The binder covered a mixed surface on a bacterial putative pterin-4-alpha-carbinolamine dehydratase: a partly hydrophobic helix face and, beside it, the edge of a β-strand in which isoleucines alternate with charged residues. Every structure described here, like every gain, loss or lack of change, is a computational estimate rather than a measurement.

Target sequence: MSKLSESEVAELLTALTDWELDPESGAIVRHLEFPTFADAIQFVNRVAQDADDHDHHPDIDIRYRRLKVALISHDVGGLTKRDSRMARLIDEQVRRSGM

Starting minibinder, 79 residues: MSESLYERAERLLEEIRRRGPRNPLEALSELAEIIDEEPPDEEFLEALARVVAEYFGGTVDDDGWITFRYHGMRVRFID

Computed backbone of the complex, before any changes:
């Protein structure tokens, strides 16, 4: 899977409107907040299943009810289509959480 | 109810110690119900983090983050 160019990343982000680029890491990041810690952990469990199914795992920082979800392809040192695919799956899980 | 948040959390921690390690996400789900009902004080959360890290092979850093080998996740119980 090849690393996306800067212009390809810009186009990707026009479609992934809830995600933003972190210029320090090069990852795309989505911030989430849930009504409860239990809701946040249930969401993490569903994302973990999708990540295992597609063999591509995000980095997740959990601060009580708030999540920071980050995607990057470490093998190429940047973003790939694997990251955009997983971002769309994560967006679907957000919709299924009723947010 | 008559049982305090600390009594419920302590009982769960003792049960986890007796049964041995389980899936860390499952343990977090059980703990989350207790934490969401009545947030405990910082001293309790520190003790909880150490027990969770010990049973699931994780670490606790100076900021109170618990890092697991399960999918590279980090968890912090307090804002």
């Amino acid at each position: 899977m090849s690393k996306l160019s800067e212009s390809e990343v810009a186009e990707l982000l026009t479609a992934l409107t809830d995600w933003e680029l972190d210029p320090e890491s090069g990852a795309i990041v989505r911030h989430l907040e849930f009504p409860t810690f239990a809701d946040a952990i249930q969401f993490v469990n569903r994302v973990a299943q999708d990540a295992d199914d597609h063999d591509h795992h995000p980095d997740i920082d959990i601060r009580y009810r708030r999540l920071k979800v980050a995607l990057i392809s470490h093998d190429v040192g940047g973003l790939t289509k694997r990251d955009s695919r997983m971002a769309r799956l994560i967006d679907e899980q957000v919709r299924r959480s009723g947010m | 109810m008559s049982e305090s948040l600390y009594e419920r959390a302590e009982r769960l921690l003792e049960e986890i110690r007796r049964r041995g390690p389980r899936n860390p996400l499952e343990a977090l789900s059980e703990l989350a119900e207790i934490i969401d009902e009545e947030p405990p004080d910082e001293e309790f959360l520190e003790a909880l983090a150490r027990v969770v890290a010990e049973y699931f092979g994780g670490t606790v850093d100076d900021d109170g983050w618990i890092t697991f080998r399960y999918h590279g996740m980090r968890v912090r119980f307090i804002d």

The binder's second helix laid Leu25, Leu28, Ala32 and Ile35 against a target patch formed by Phe37, Ala38, Ile41 and Val44. Binder Ser29 hydrogen-bonded to target Asn45, and binder Asp36 to the backbone of target Phe37 and Ala38. In the binder's third strand, Arg74 and Arg76 paired backbone to backbone with target Ile60, Ile62 and Tyr64. This design was the first parent, meaning the best so far, and all mutations were made in the binder.

Leu5→Ala left computed binding essentially unchanged. Neither side chain made steady contact with the target from this position in the first helix, and leucine was retained.

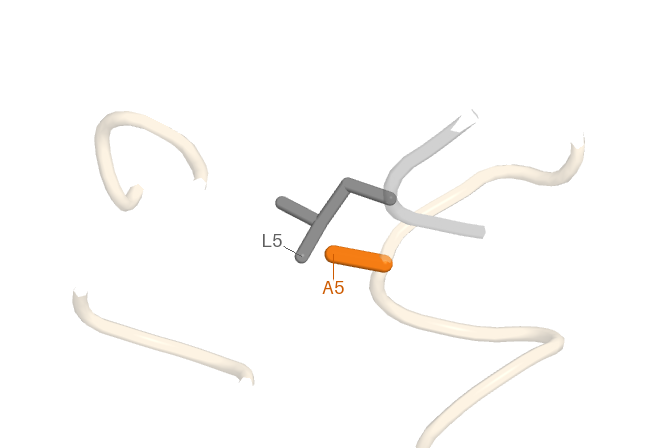
Leu5→Ala, with the old side chain gray and the new one orange; target residues, blue in close-ups, are too distant to appear here. Here and below, any dashes link polar atoms that lie close in one sampled model; some don't hold up in repeat predictions, and the text doesn't count them.

Leu25→Ala/Ser29→Ala/Asp36→Ala/Arg74→Lys was disfavored by the calculation, and the variant could not be placed reliably on the target. The alanines removed side chains that had packed on target Val44 and hydrogen-bonded to the target helix, while lysine replaced the salt-bridge partner of target Asp61. Any of these changes could have mattered.

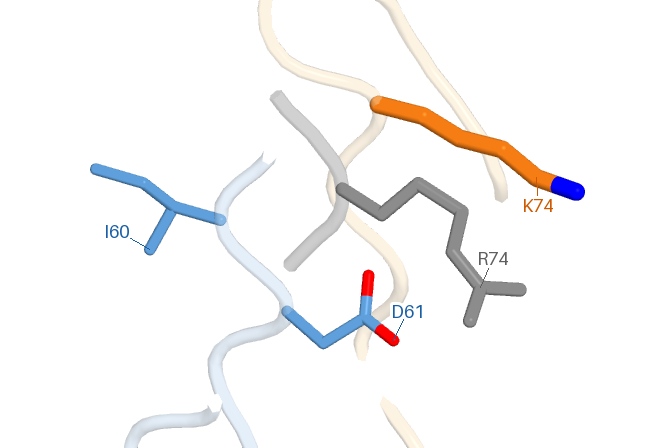
Arg74→Lys beside target Ile60 and Asp61, with the variant laid onto the parent's pose.

Glu33→Pro/Tyr70→Gly/Gly72→Arg had a large positive predicted effect. In the third strand, Gly72 had only grazed target Asp59, whereas Arg72 formed a salt bridge with it and paired with the backbone of target Ile60. Pro33 and Gly70 came into light contact with target Ala38 and His57, respectively. Binder Trp65 also gained packing on target Asp59 and Ile60, and binder Phe77 on target Tyr64. Longer strand pairing with a matched charge is the likeliest explanation, although Arg72 was not tested alone. This variant became the parent.

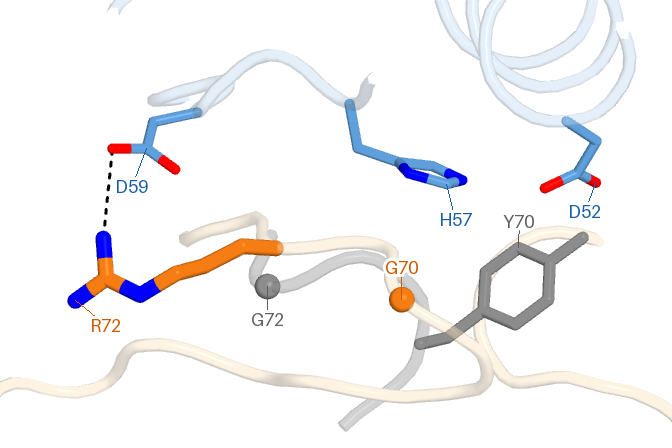
Gly72→Arg and Tyr70→Gly with target Asp52, His57 and Asp59.

With Leu25→Phe/Leu28→Val/Ala32→Lys/Val75→Leu, computed binding went down sharply. Phe25 reached target Ala48, Ile60 and Ile62, Val28 packed on target Phe37 and Ile41, and Leu75 stayed on target Ile62. However, Lys32 lacked alanine's contact with target Phe37, and binder Asp36 lost its hold on target Thr36 and Phe37. A long, charged side chain may fit poorly where the helices approach so closely.

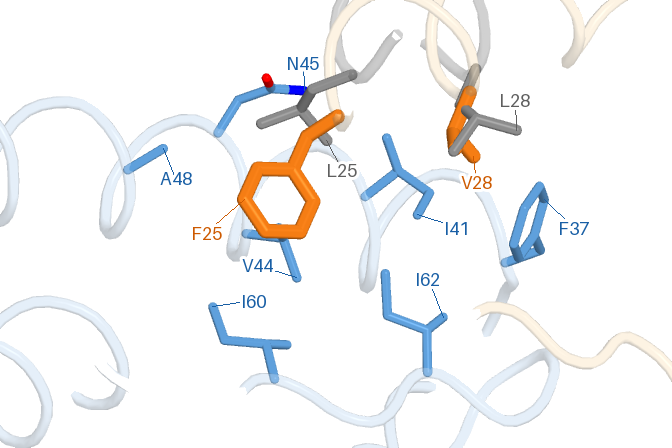
Leu25→Phe and Leu28→Val among target Phe37, Ile41, Val44, Ala48, Ile60 and Ile62.

Ile35→Lys/Gly70→Ala/Arg76→Asn was predicted to bind much more weakly. Lys35 still lay against target Phe37 and also reached Tyr64, but it brought a charge to an aromatic patch. Ala70 packed on target His57, and Asn76 exchanged packing on target Arg63 for a backbone bond to Tyr64. Elsewhere, binder Leu25 left target Val44, and binder Asp36 and Phe77 lost target Tyr64, losses that may have outweighed the new contacts.

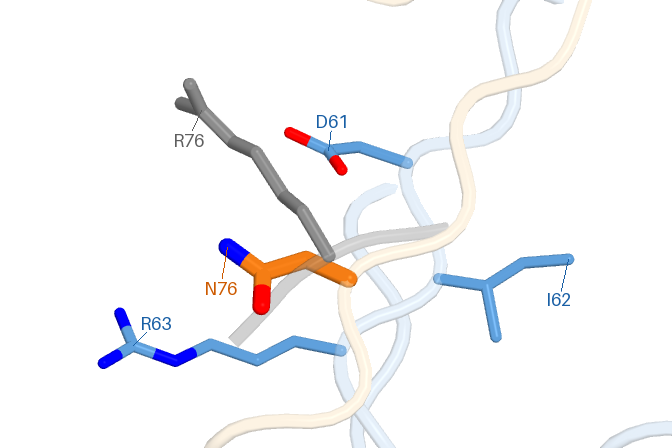
Arg76→Asn opposite target Asp61, Ile62 and Arg63.

Met73→Leu was computed to be unfavorable. Methionine had reached from the third strand to both Ile60 and Ile62 of the target, but leucine met only Ile60, and binder Leu25 lost its packing on target Asn45. The shorter, branched side chain probably filled this parent's interface less well.

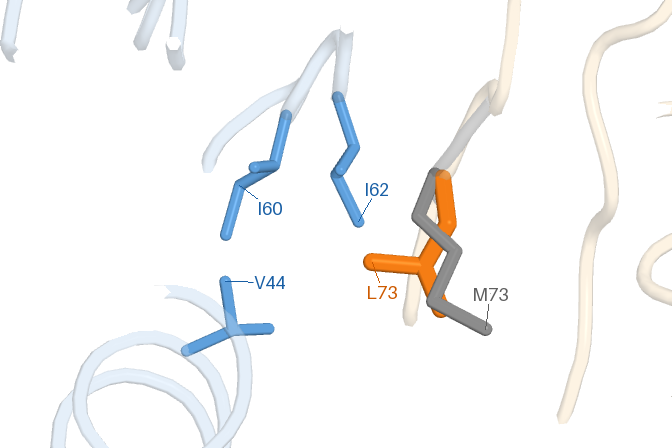
Met73→Leu near target Val44, Ile60 and Ile62.

The predicted effect of Val75→Ile was negative. Valine had packed on target Ile62, which the larger isoleucine only brushed. Binder Met73 also came away from target Ile60, and binder Asp36 lost its hydrogen bond to target Tyr64, suggesting that the extra methyl group disturbed the fit in these surroundings.

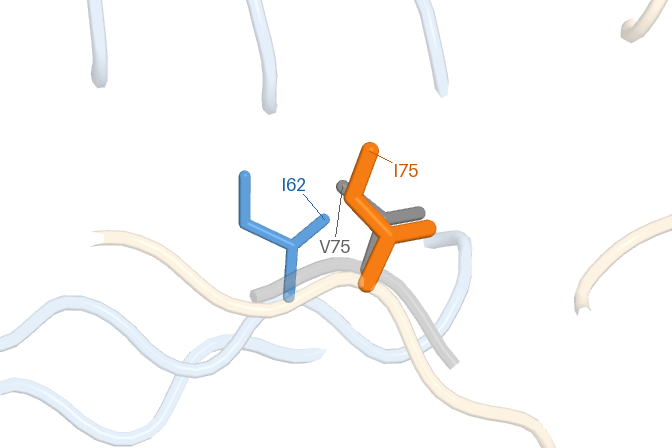
Val75→Ile beside target Ile62.

Computed binding went down with Ser29→Arg. The serine in the second helix had hydrogen-bonded to target Asn45, while arginine made only glancing contact with target Ile41 and Asn45. Binder Leu25 traded its packing on that asparagine for a backbone hydrogen bond. A short polar group seems better matched to this gap.

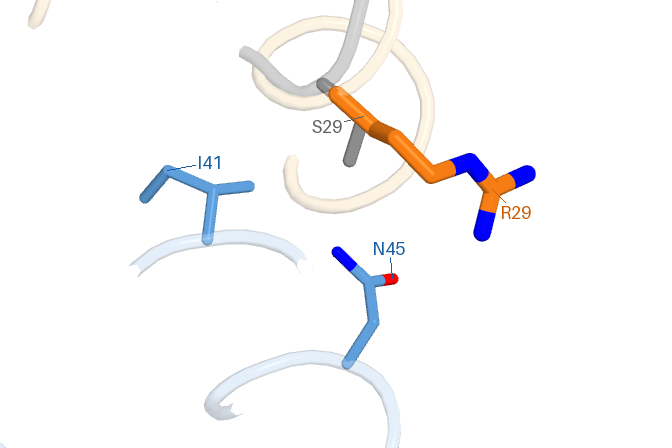
Ser29→Arg facing target Ile41 and Asn45.

The calculation disfavored Leu45→Met, in the binder's third helix. Neither residue touched the target steadily, yet binder Asp36 lost its bond to target Tyr64 and binder Met73 its packing on target Ile60. The effect may have been indirect, through the binder's own packing.

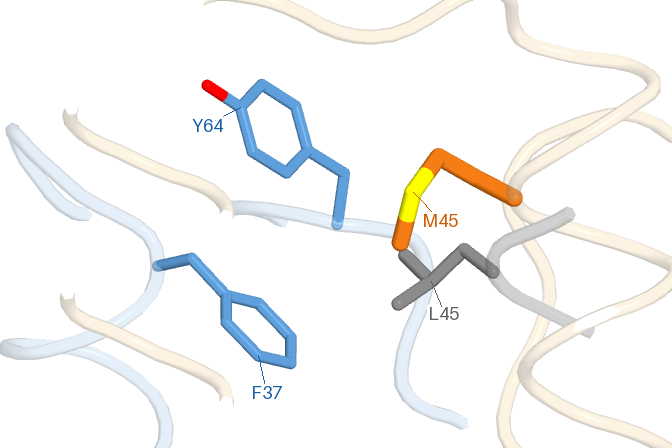
Leu45→Met with target Phe37 and Tyr64.

His71→Asn/Arg72→Phe/Arg76→Trp was computed to be strongly unfavorable. His71 had packed on target Ala48 and His57 and hydrogen-bonded to Asp52, whereas asparagine kept only a faint contact with His57. Phe72 lost both the salt bridge to target Asp59 and the backbone pairing with Ile60, and binder Trp65 withdrew from the same residues. Trp76 kept the backbone bond to target Ile62 but no longer packed on Arg63. Loosening the polar contacts at the start of the third strand plausibly contributed.

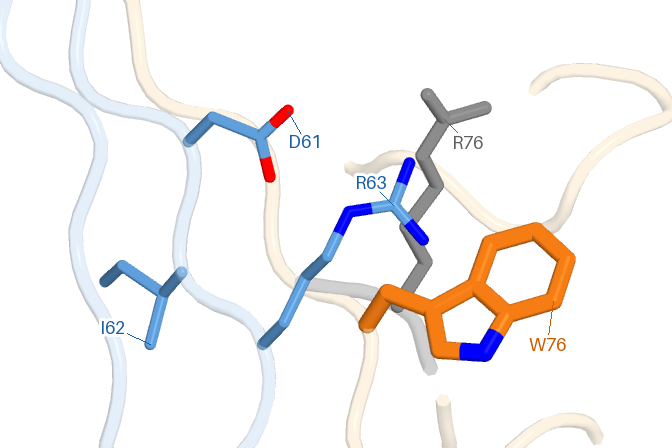
Arg76→Trp across from target Asp61, Ile62 and Arg63.

Arg76→Gln alone was predicted to bind more weakly. It removed a positive charge close to target Arg63 and added a backbone bond to target Tyr64, both of which might look helpful. But the packing on Arg63 disappeared, as did the contacts of binder Asp36 with target Tyr64 and binder Met73 with target Ile60. Arginine's contribution apparently exceeded the cost of the charge repulsion.

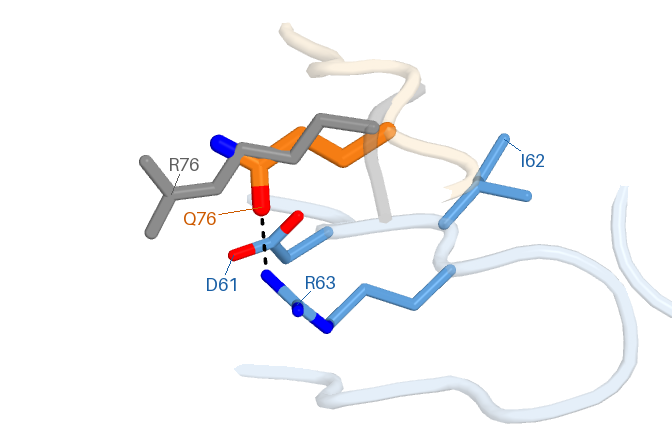
Arg76→Gln alongside target Asp61, Ile62 and Arg63.

For Leu25→Ser/Ser29→Ala/Arg74→Tyr/Arg76→Met, the predicted effect was large and negative. Ser25 hydrogen-bonded to target Asn45, as Ala29 no longer could, but gave up leucine's packing on target Val44. Tyr74 rested on target Asp61 without a salt bridge, and Met76 packed on target Arg63. The strand pairing survived, which suggests that backbone bonds could not make up for lost side-chain interactions.

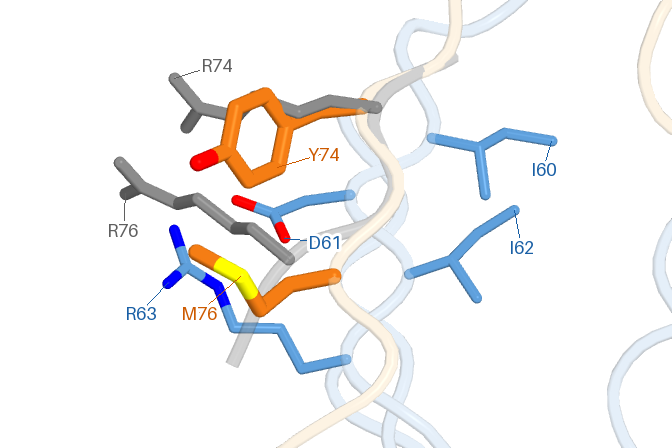
Arg74→Tyr and Arg76→Met along target Ile60, Asp61, Ile62 and Arg63.

Phe77→Leu was disfavored by the calculation. In the loop after the third strand, phenylalanine had packed against target Tyr64. Leucine merely skimmed target Arg63 and Tyr64, probably for lack of reach.

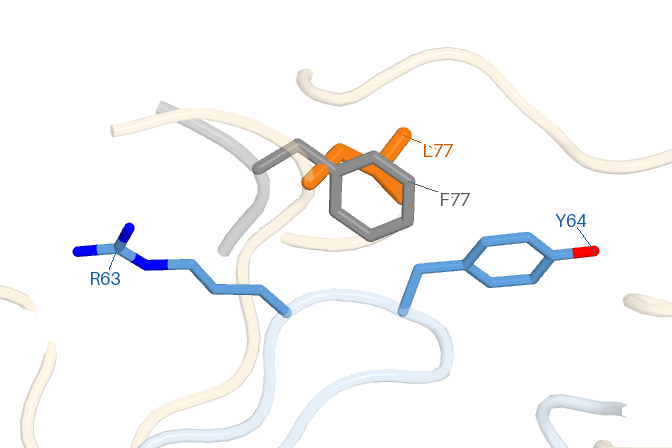
Phe77→Leu next to target Arg63 and Tyr64.

With Ala49→Val/Val75→Ile/Phe77→Met/Ile78→Glu, computed binding went up. Ile78 had hardly met target Arg63, whereas Glu78 packed on target Tyr64 and formed a salt bridge with Arg65, an acid suiting this basic stretch. The long, flexible Met77 preserved packing on target Tyr64 and added a backbone hydrogen bond to Arg63. Val49 made no steady target contact. Ile75, unfavorable alone, now packed on target Phe37 and Ile62, so its fit seems to depend on its neighbors. Binder Pro33 and Met73 also gained packing on target Ala38 and Val44, respectively. No single mutation can be credited, and all four passed into the new parent.

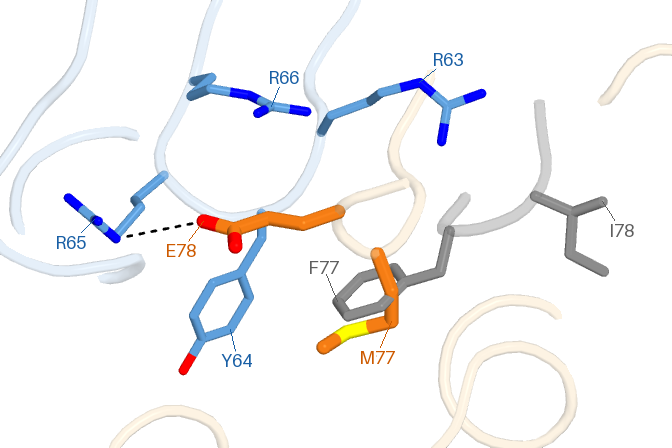
Ile78→Glu and Phe77→Met with target Arg63, Tyr64, Arg65 and Arg66, the old binder laid onto the new pose.

Arg69→Lys/Arg72→Trp/Glu78→Met/Asp79→Ser was heavily disfavored by the calculation. The changes at 72, 78 and 79 removed salt bridges to target Asp59, Arg65 and Arg66, respectively, and Trp72 no longer paired with target Ile60. Lys69 lost only marginal contacts. New packing elsewhere, on target Ile41 and Tyr64, evidently did not compensate for losing charge pairs at both ends of the strand.

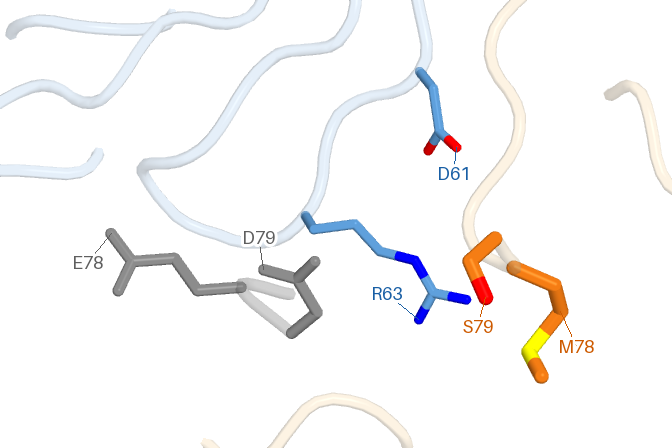
Glu78→Met and Asp79→Ser with target Asp61 and Arg63, the old binder laid onto the new pose.

Computed binding went down steeply for Leu25→Tyr/Ile35→Thr/His71→Thr/Arg74→Glu. No dependable bound arrangement emerged, so only the old contacts offer clues. Glu74 would face target Asp61 with a like charge in place of a salt bridge, and the other mutations replaced residues that had packed on target Val44, Phe37 and His57.

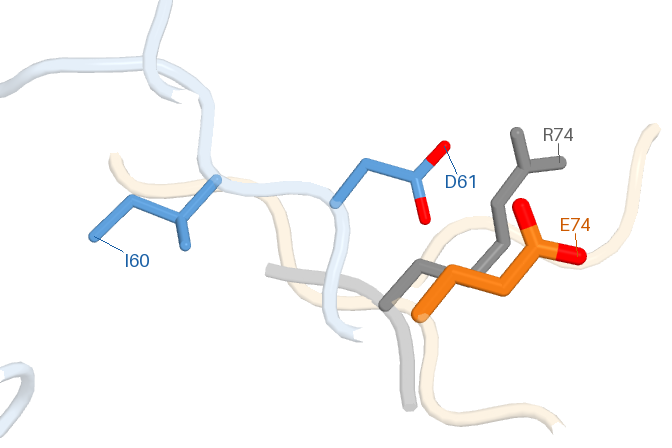
Arg74→Glu near target Ile60 and Asp61.

Ala32→Tyr/Trp65→Phe/Gly70→Ala was predicted to bind far more weakly, and its position on the target was uncertain. Ala32 had nestled against target Phe37, Ala38 and Ile41, where tyrosine would probably be too bulky. Phenylalanine at 65, in the second strand, would also offer less surface to target Asp59, Ile60 and Asp61. Neither effect can be separated from that of losing the loop glycine near target His57.

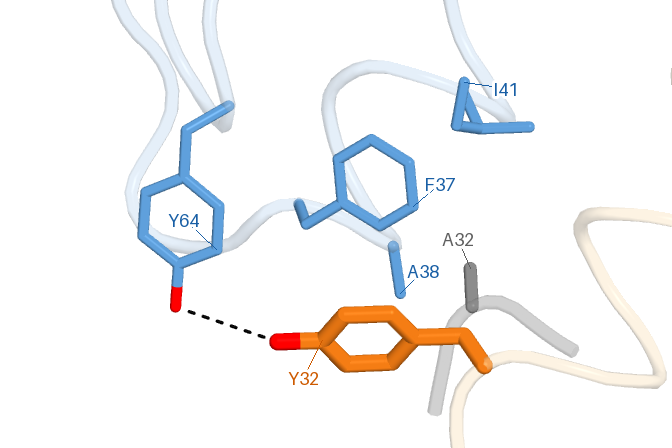
Ala32→Tyr with target Phe37, Ala38, Ile41 and Tyr64.

Ile34→Arg was favored by the calculation. Neither side chain at this second-helix position made steady target contact. Binder Leu25 gained a backbone hydrogen bond to target Asn45 and binder Arg74 gained packing on target Asp61, while binder Ala32, Pro33 and Met73 each lost some packing on the target helix. These contacts do not clearly explain the gain. Arg34 was carried forward.

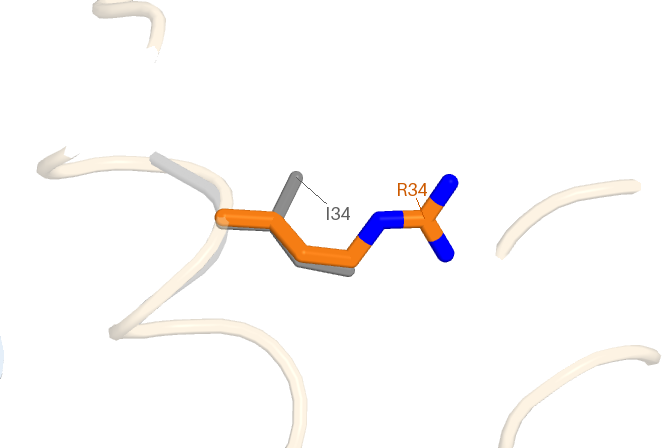
Ile34→Arg, with no target residue near enough to be drawn.

The predicted effect of Met1→Pro/Glu7→Arg/Met73→Leu was neutral, and the parent was kept. Positions 1 and 7 had no lasting contact with the target before or after. In this parent Met73 packed only on target Ile60, a contact leucine could match, which may be why the earlier penalty did not recur.

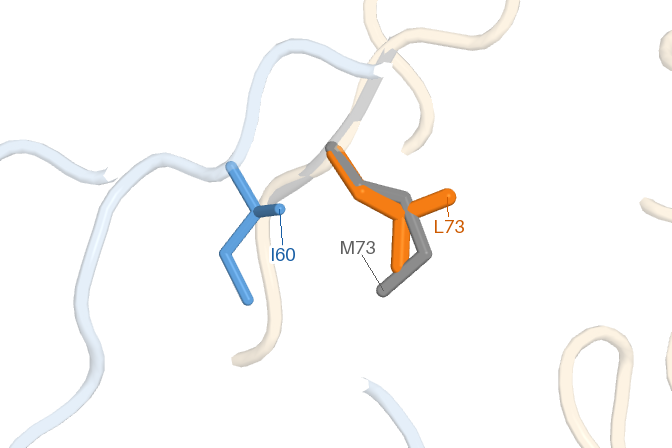
Met73→Leu beside target Ile60.

The best design overall carried Glu33→Pro/Ile34→Arg/Ala49→Val/Tyr70→Gly/Gly72→Arg/Val75→Ile/Phe77→Met/Ile78→Glu. It was predicted to bind much more tightly than the start, with a confidently modelled interface.

Final sequence: MSESLYERAERLLEEIRRRGPRNPLEALSELAPRIDEEPPDEEFLEALVRVVAEYFGGTVDDDGWITFRGHRMRIRMED

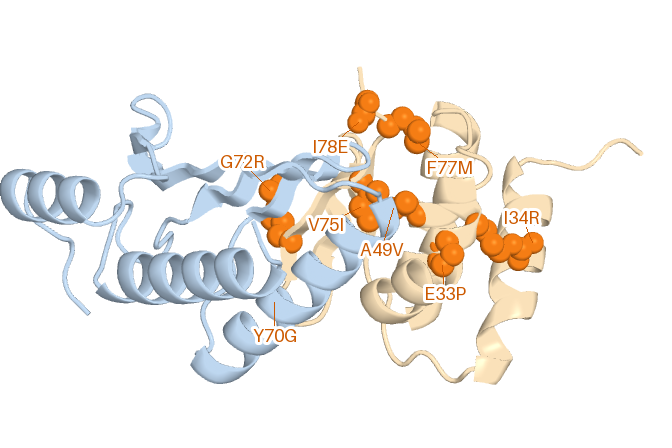
The final complex, with the target pale blue, the binder pale orange and side chains that differ from the start as orange spheres.

Against this target, the predictions favored a binder strand paired with the backbone of target Ile60, Ile62 and Tyr64, bearing charges that complement the surface. At the acidic end, binder His71, Arg72 and Arg74 met target Asp52, Asp59 and Asp61. At the basic end, binder Glu78 and Asp79 met the cluster of target Arg63, Arg65 and Arg66. Between them, binder Arg76 was preferred despite the nearby like charge, and in the final model it also bridged to target Asp61. Hydrophobic support came from binder Trp65, Met73, a valine or isoleucine at 75 depending on its neighbors, and a side chain at 77 long enough to reach target Tyr64.

Along the target helix, the favored binders kept hydrophobic Leu25 and Ile35, small Ser29 and Ala32, and the hydrogen-bonding Asp36. Arginine was also preferred at binder position 34, without steady contact. The predictions argued against a long side chain at 29, leucine at 77 and replacing Arg76. Less directly, because those mutations came in groups, they also argued against bulk at 32 and against trading the strand's salt bridges for hydrophobic contact.